# Editing a Nanobody Against a Capnocytophaga Deoxynucleoside Kinase

The target is a deoxynucleoside kinase from Capnocytophaga, or possibly one domain of it: MEEFVKLVEHILYMENFNTAITPDLKQKFIELNRTYGNNVPDKYKADVNRLYNSFRDKQSVEVDSNAYAVS

The starting binder is a 122-residue nanobody: QVQLVESGGGSVQPGESLRLSCQASGRSLSNMVMAWYRQAPGKQRELVARIFPLGTIEYGDSAWGRFTISRDNTRNTVYLQMTSLNVEDTAVYYCNGVIRVVTGGTTFRSYWGRGTQVTVSS

Here is the predicted structure of the unmutated complex.
Amino acid sequence: MEEFVKLVEHILYMENFNTAITPDLKQKFIELNRTYGNNVPDKYKADVNRLYNSFRDKQSVEVDSNAYAVS
Amino acid sequence: QVQLVESGGGSVQPGESLRLSCQASGRSLSNMVMAWYRQAPGKQRELVARIFPLGTIEYGDSAWGRFTISRDNTRNTVYLQMTSLNVEDTAVYYCNGVIRVVTGGTTFRSYWGRGTQVTVSS
């Protein structure tokens, strides 16, 4: 949980400064979200849902051309 | 309520090095984005370096691989190591901290130090 919350905070800062979020960070978010996403503190729920939908939609478009494993 | 105090500025000759420090009080730096900016006379303030909470670093064009930003969370301090200084690096250097605040929505609050003068002259 702590690792996931720290990653979410880090991504929110990167968005604020228009820093590109790398595929590795997106994948790490999706993986941790499967474990912790339903139990995040309330103050993160809206951001987590928004990030998940954003990364999932872009990942769906790219999935056929991408070698990353999704479990 | 974050207070940022810069130190380590001074006068040096071209080719020399300086280490700037920024000590924070009122809040831990561990969850903040910290940065160094500089402003030379008659110029706009520009980014020198930024460090994110998990260690991602962005350097401004002026750093050119000569400057290194680092953070020591146990001392609540951010550093700027400057090497191979030249006259164009003469400026006031400002410490900046940004924190995410959740008060019904996300806002980002920015804090600035008073600055420390760096002068490079032969």

The site is mostly helical. It includes the target's Lys6, Leu7, Glu9, His10, Leu12, Tyr13, Met14, Asn16 and Phe17, a loop residue at Thr19, and Lys43, Tyr44 and Asp47 further along the chain. The nanobody meets it with all three of its binding loops, CDR1, CDR2 and CDR3. Residues are numbered sequentially along each chain, not by an antibody scheme.

Every structure and outcome here is computed, with effects drawn from comparisons of predicted interfaces rather than from measurements. Each variant is built on the running best, which begins as the starting nanobody.

## 1. Arg50Ala, Val98Tyr and Ile99Leu

The binder's Arg50 in CDR2 and Val98 in CDR3 both rest against the target's Phe17, while Ile99 only grazes Tyr13. This variant shortens the first, enlarges the second and reshapes the third.

Its predicted interaction loses a great deal of strength against the running best, and the edits are dropped. No reliable binding arrangement emerges. Disturbing both partners of Phe17 may be the problem, but the three edits cannot be judged separately.

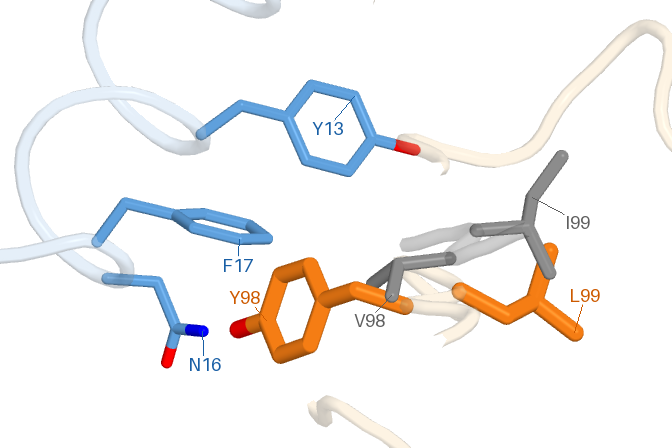
Val98Tyr and Ile99Leu near the target's Tyr13, Asn16 and Phe17, with old side chains in gray, new ones in orange and target residues in blue. Here and below, any dashes link polar atoms that lie close in one sampled model; the text counts only contacts that most of the models share.

## 2. Phe52Ile

The binder's Phe52, in CDR2, lies against the target's His10, Tyr13, Met14, Phe17 and Thr19. Isoleucine is also hydrophobic, but smaller and branched.

After Phe52Ile, the binder is predicted to hold the target far more loosely than the running best does, so phenylalanine stays. The model cannot place this variant with confidence. A broad, flat ring probably fills this aromatic-rich patch in a way that isoleucine cannot.

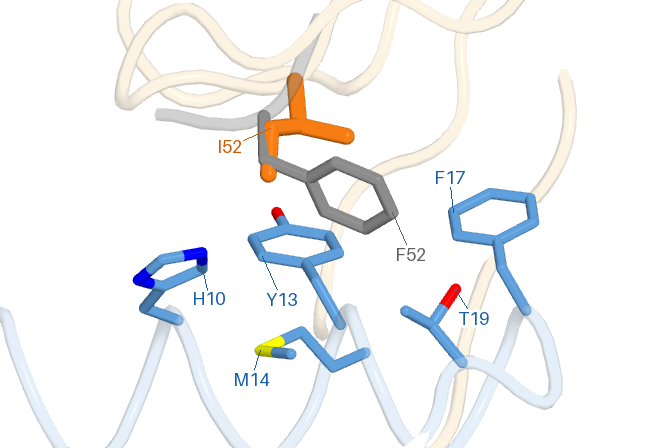
Phe52Ile among the target's His10, Tyr13, Met14, Phe17 and Thr19.

## 3. Thr56Ser

The binder's Thr56, in CDR2, forms a hydrogen bond with the target's His10. Serine keeps the hydroxyl and gives up a methyl group.

With Thr56Ser, predicted target binding is preserved, and the running best is unchanged. Serine makes the same hydrogen bond, though the binder's Glu58 stops packing against the target's Thr19. The methyl group seems to add little.

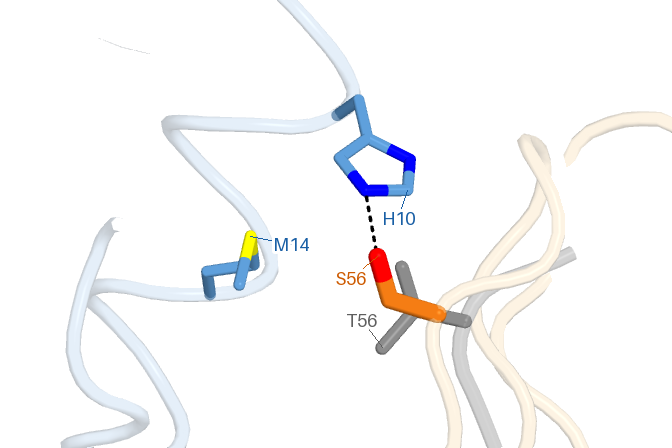
Thr56Ser beside the target's His10 and Met14.

## 4. Val33Ala, Arg50Tyr and Thr56Met

The binder's Val33, in CDR1, nestles against the target's Tyr13 and Phe17. Arg50 also touches Phe17, and Thr56 bonds to His10.

After these edits, the binder is expected to show a loss in affinity relative to the running best, and none is kept. Its position on the target becomes uncertain. Reduced hydrophobic contact, crowding near Phe17 and the missing hydrogen bond are all possible causes.

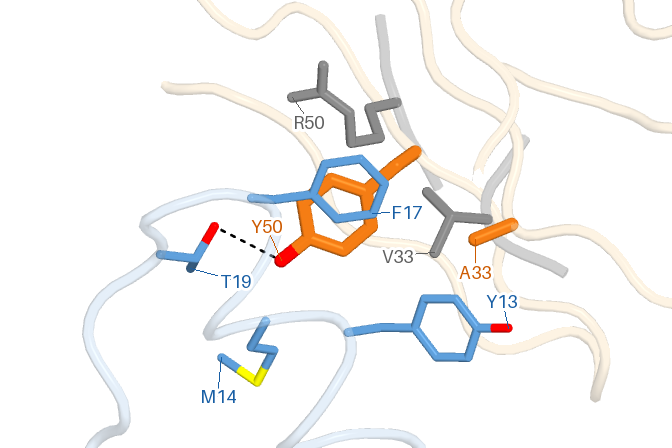
Val33Ala and Arg50Tyr near the target's Tyr13, Met14, Phe17 and Thr19.

## 5. Phe108Gln

The binder's Phe108, in CDR3, leans on the target's Tyr13 and Asn16. Glutamine replaces its ring with a polar amide.

The modelled interaction keeps the strength of the running best, which retains phenylalanine. Gln108 no longer packs with Tyr13, but it stays against Asn16 and adds a hydrogen bond there. Elsewhere, the binder's Glu58 loses its packing with Thr19. The new polar contact may roughly repay the lost aromatic one.

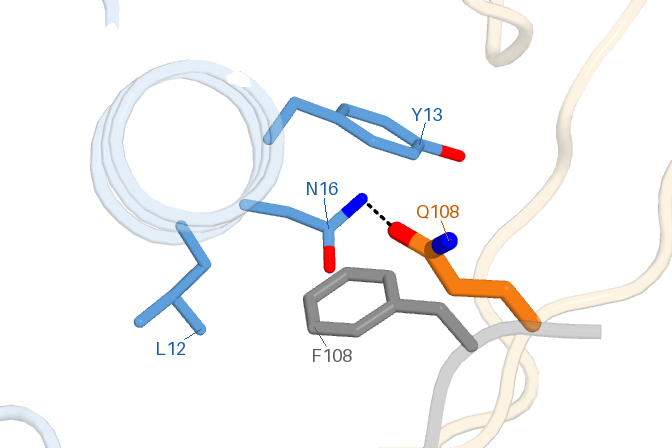
Phe108Gln beside the target's Leu12, Tyr13 and Asn16.

## 6. Met32Ile, Arg50Leu and Pro53Ser

The binder's Met32, in CDR1, only brushes the target's Tyr13. In CDR2, Arg50 contacts Phe17 and Pro53 sits against Tyr13.

After these edits, the predicted hold on the target is far looser than that of the running best, and the variant is set aside. It has no dependable modelled position. Removing proline could loosen CDR2, but any of the edits might be responsible. Arg50 has now been replaced in three weaker variants, though never alone.

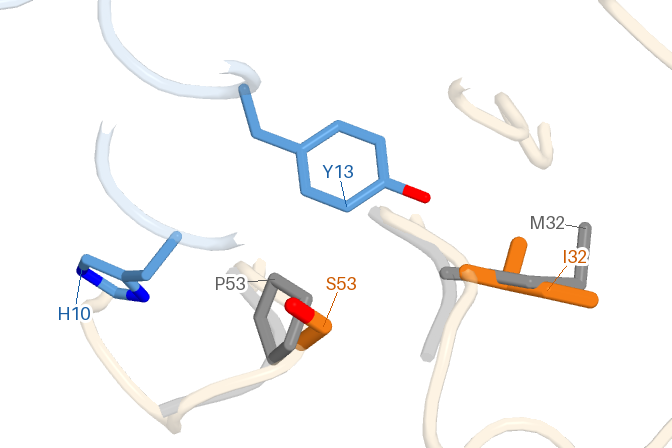
Pro53Ser and Met32Ile near the target's His10 and Tyr13, with the variant superimposed on the earlier design's pose.

## 7. Thr106His

The binder's Thr106, in CDR3, has no consistent contact with the target. Histidine is larger and offers ring nitrogens for hydrogen bonding.

With Thr106His, computed binding is preserved, and threonine stays. His106 forms a hydrogen bond to the target's Asp47. Such a bond may gain little if it merely replaces bonds that both groups already make with water.

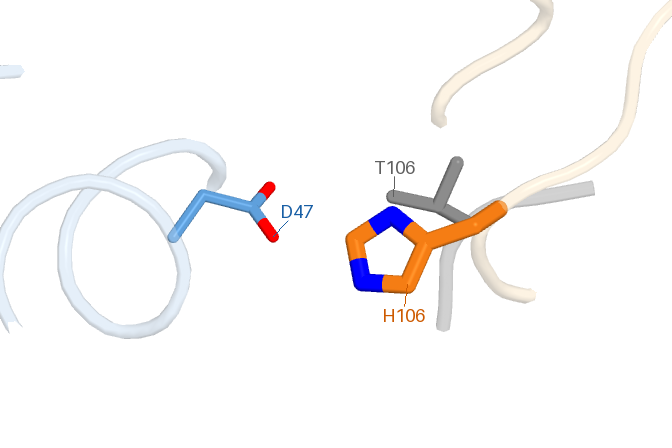
Thr106His near the target's Asp47.

## 8. Thr106Ile

The same loosely engaged binder residue, Thr106, now becomes the nonpolar isoleucine.

After Thr106Ile, the binder is predicted to match the running best in affinity, and the edit is not carried forward. Ile106 just skims the target's Asp47. Since polar and nonpolar side chains fare alike, this position appears to contribute little in the current design.

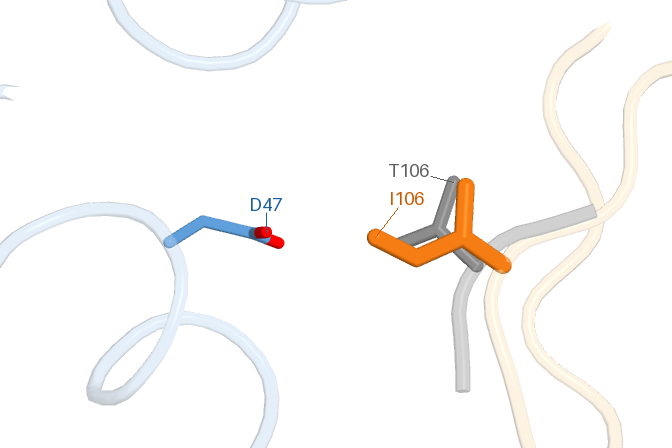
Thr106Ile near the target's Asp47.

## 9. Met32Gly

The binder's Met32 makes only glancing contact with the target's Tyr13. Glycine removes this CDR1 side chain entirely.

The predicted interaction gains strength, and this variant becomes the running best. The contacts do not explain why: Gly32 still only grazes Tyr13, and the binder's Glu58 loses its packing with Thr19. Perhaps glycine's backbone freedom lets CDR1 settle more comfortably.

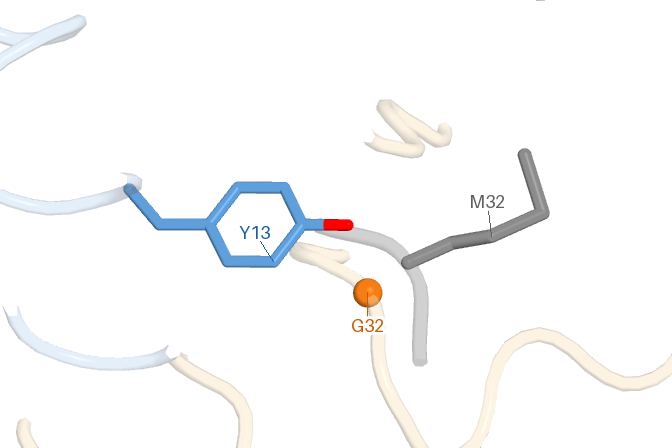
Met32Gly beside the target's Tyr13.

## 10. Gly32Ile

The binder's new Gly32, at the fringe of the target's Tyr13, is exchanged for a branched hydrophobic residue.

After Gly32Ile, the binder is expected to grip more loosely than the running best does, so glycine remains. Ile32 makes no lasting target contact. Glycine has now outperformed both methionine and isoleucine, which suggests that this part of the loop benefits from space or flexibility.

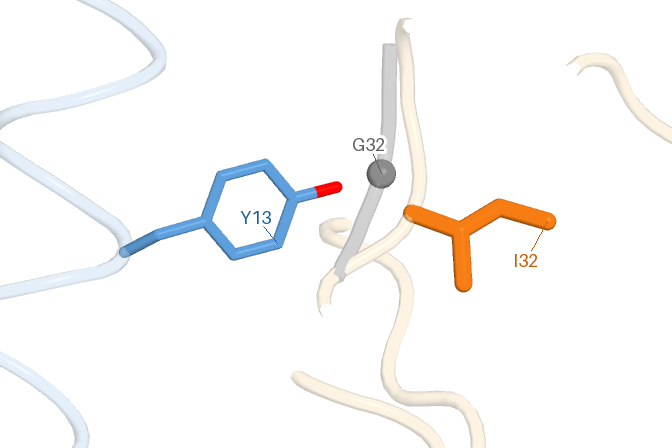
Gly32Ile beside the target's Tyr13.

## 11. Val98Trp

The binder's Val98 touches the target's Phe17 from CDR3. Tryptophan puts a much larger aromatic side chain in its place.

With Val98Trp, predicted binding is diminished, and valine is retained. The model finds no convincing fit for the variant. Aromatic rings can pair well, but there may be too little room for another one beside Phe17.

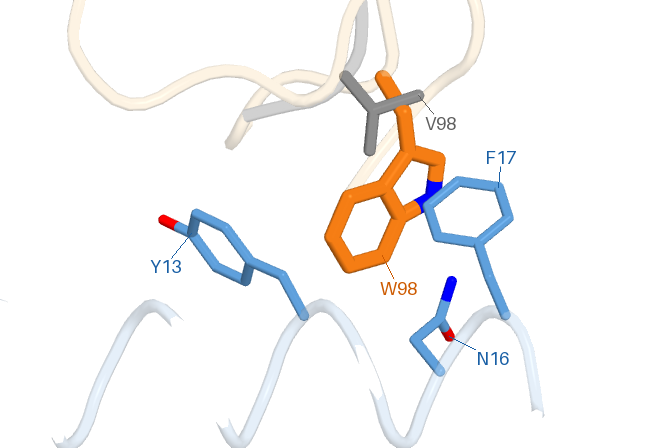
Val98Trp near the target's Tyr13, Asn16 and Phe17.

## 12. Val98His

The binder's Val98, still against the target's Phe17, now becomes histidine, a smaller and more polar ring than tryptophan.

After Val98His, the binder is expected to show a large loss in affinity, and the edit is discarded. Again, its placement is uncertain. Size alone cannot explain why histidine fares worse than tryptophan, so polarity probably matters too. A compact, nonpolar side chain seems to suit this spot.

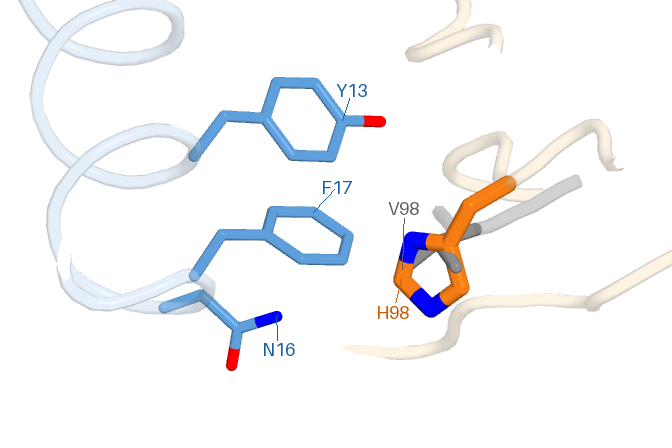
Val98His near the target's Tyr13, Asn16 and Phe17.

## 13. Arg100Val

The binder's Arg100, in CDR3, forms salt bridges with the target's Glu9 and Asp47. It also lies along Glu9, Leu12 and Tyr13, and its backbone hydrogen bonds to Tyr13. Valine is short and uncharged.

The modelled interaction gains strength over the running best, and Arg100Val is carried forward alongside Met32Gly. The salt bridges disappear, but Val100 keeps the packing and the backbone bond. Other binder residues gain contacts: Val102 meets Tyr44, Thr106 hydrogen bonds to Asp47, and Phe108 reaches Leu12.

Removing the long arginine probably lets the rest of CDR3 sit closer. Salt bridges also carry a cost in displaced water, so they can be worth less than they look.

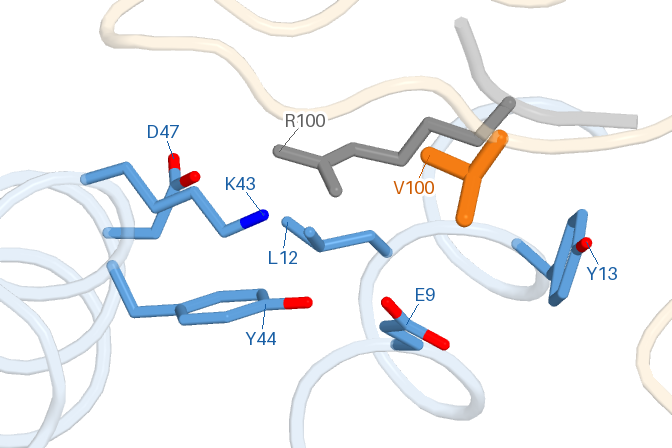
Arg100Val with the target's Glu9, Leu12, Tyr13, Lys43, Tyr44 and Asp47.

## 14. Val33Pro, Ile99Val and Thr103Asn

The binder's Val33 contacts the target's Tyr13 and Phe17. In CDR3, Ile99 lightly touches Tyr13 and Thr103 lightly touches Lys43.

After these edits, the binder is predicted to hold on far more loosely than the running best does, and all are dropped. Pro33 and Val99 keep their predecessors' contacts, Asn103 has no steady partner, and the binder's Val98 gains contact with Tyr13. These small shifts do not account for so large a loss. Proline might strain the backbone, but its effect is not isolated.

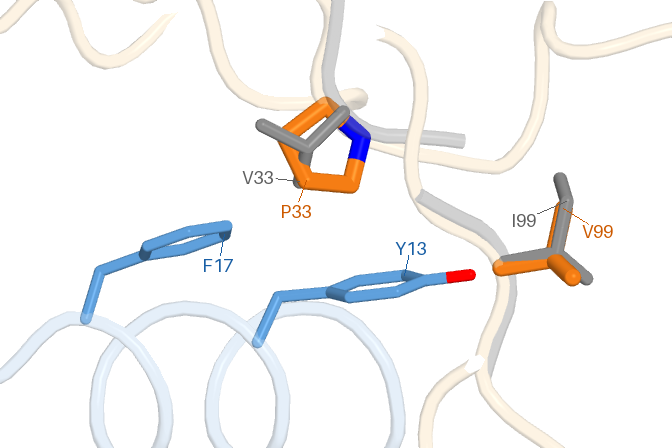
Val33Pro and Ile99Val near the target's Tyr13 and Phe17.

## 15. Val100Ile

The binder's Val100 sits against the target's Glu9, Leu12 and Tyr13, with a backbone hydrogen bond to Tyr13. Isoleucine adds one carbon.

With Val100Ile, computed binding is preserved, and the running best keeps valine. Ile100 makes the same contacts, so either branched hydrophobic side chain appears to fit.

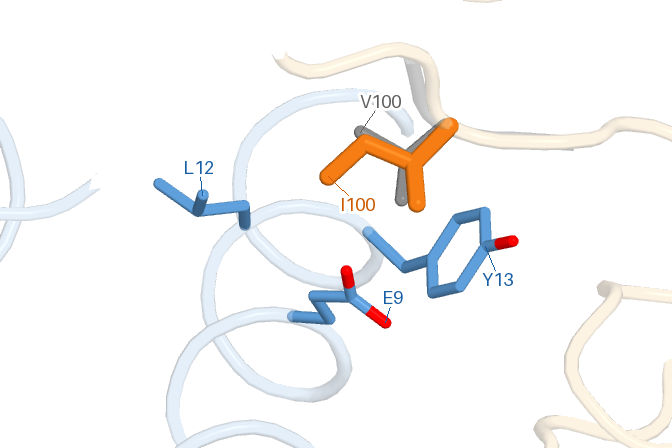
Val100Ile beside the target's Glu9, Leu12 and Tyr13.

## 16. Leu54Ile

In the running best, the binder's Leu54 in CDR2 rests on the target's Leu7 and His10. Isoleucine has the same size but branches nearer the backbone.

After Leu54Ile, predicted affinity is on a par with the running best, and leucine stays. Ile54 keeps the His10 contact and gives up Leu7, which suggests that reaching Leu7 is not essential.

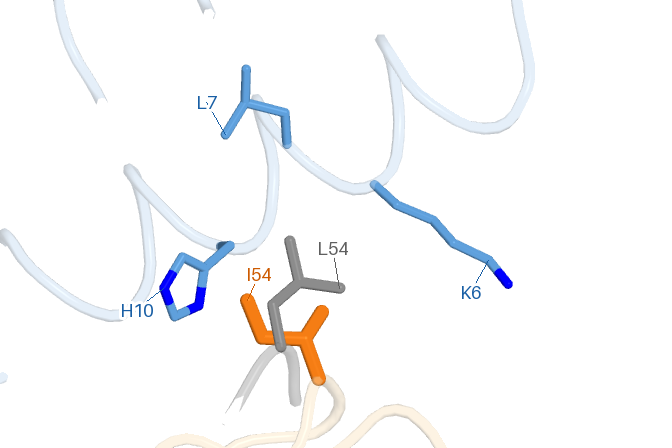
Leu54Ile near the target's Lys6, Leu7 and His10.

## 17. Leu29Phe, Asn31Gly and Thr56Tyr

In the binder's CDR1, Leu29 has no regular target contact, and Asn31 hydrogen bonds to the target's Tyr13 through its backbone. In CDR2, Thr56 by now only grazes His10.

The predicted interaction gains strength over the running best, and all three edits are kept. Phe29 still has no steady target contact, and Gly31 keeps the backbone bond, which needs no side chain. Tyr56 spreads onto the target's Met14 and Thr19. That added packing is a plausible source of the gain, although the CDR1 edits could also help by reshaping their loop.

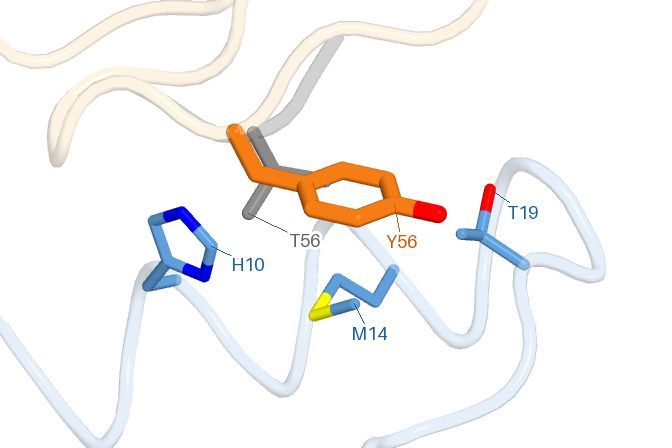
Thr56Tyr near the target's His10, Met14 and Thr19.

## What this target wants from a binder

The best design overall is variant 17, carrying Leu29Phe, Asn31Gly, Met32Gly, Thr56Tyr and Arg100Val. Its predicted binding is far better than that of the starting nanobody, with moderate confidence in the modelled interface.

Its sequence is: QVQLVESGGGSVQPGESLRLSCQASGRSFSGGVMAWYRQAPGKQRELVARIFPLGYIEYGDSAWGRFTISRDNTRNTVYLQMTSLNVEDTAVYYCNGVIVVVTGGTTFRSYWGRGTQVTVSS

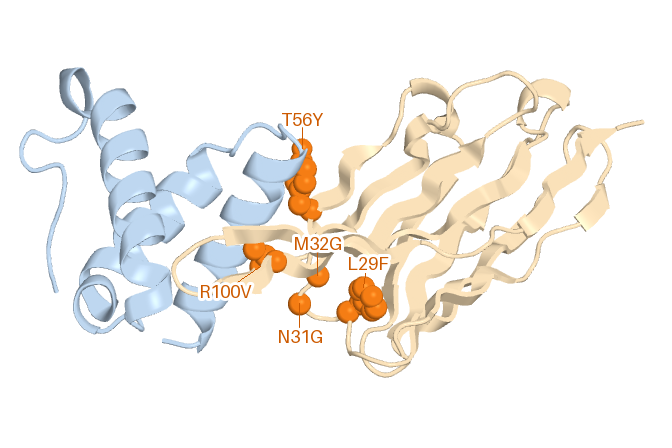
The whole final complex, with the target in pale blue, the binder in pale orange and side chains that differ from the start as orange spheres.

The predictions favor close, largely hydrophobic packing around the target's Tyr13 and Phe17. The clearest preferences on the binder are an aromatic ring at position 52, a compact nonpolar residue at 98, valine or isoleucine rather than arginine at 100, and glycine at 32. The backbones of binder residues 31 and 100 supply hydrogen bonds to Tyr13.

The binder's Val33, Arg50 and Pro53 also line this patch and seem worth keeping, though they were only changed in combinations. Tyr56, covering the target's Met14 and Thr19, is favored with the same caveat. Binder positions 54, 106 and 108 tolerate the substitutions tried.

The predictions argue against swapping the ring at 52 for isoleucine, putting a ring at 98 or restoring bulk at 32. They also give little reason to chase the target's Glu9 and Asp47 with a long charged side chain, since a short one that lets CDR3 make broader contact fares better.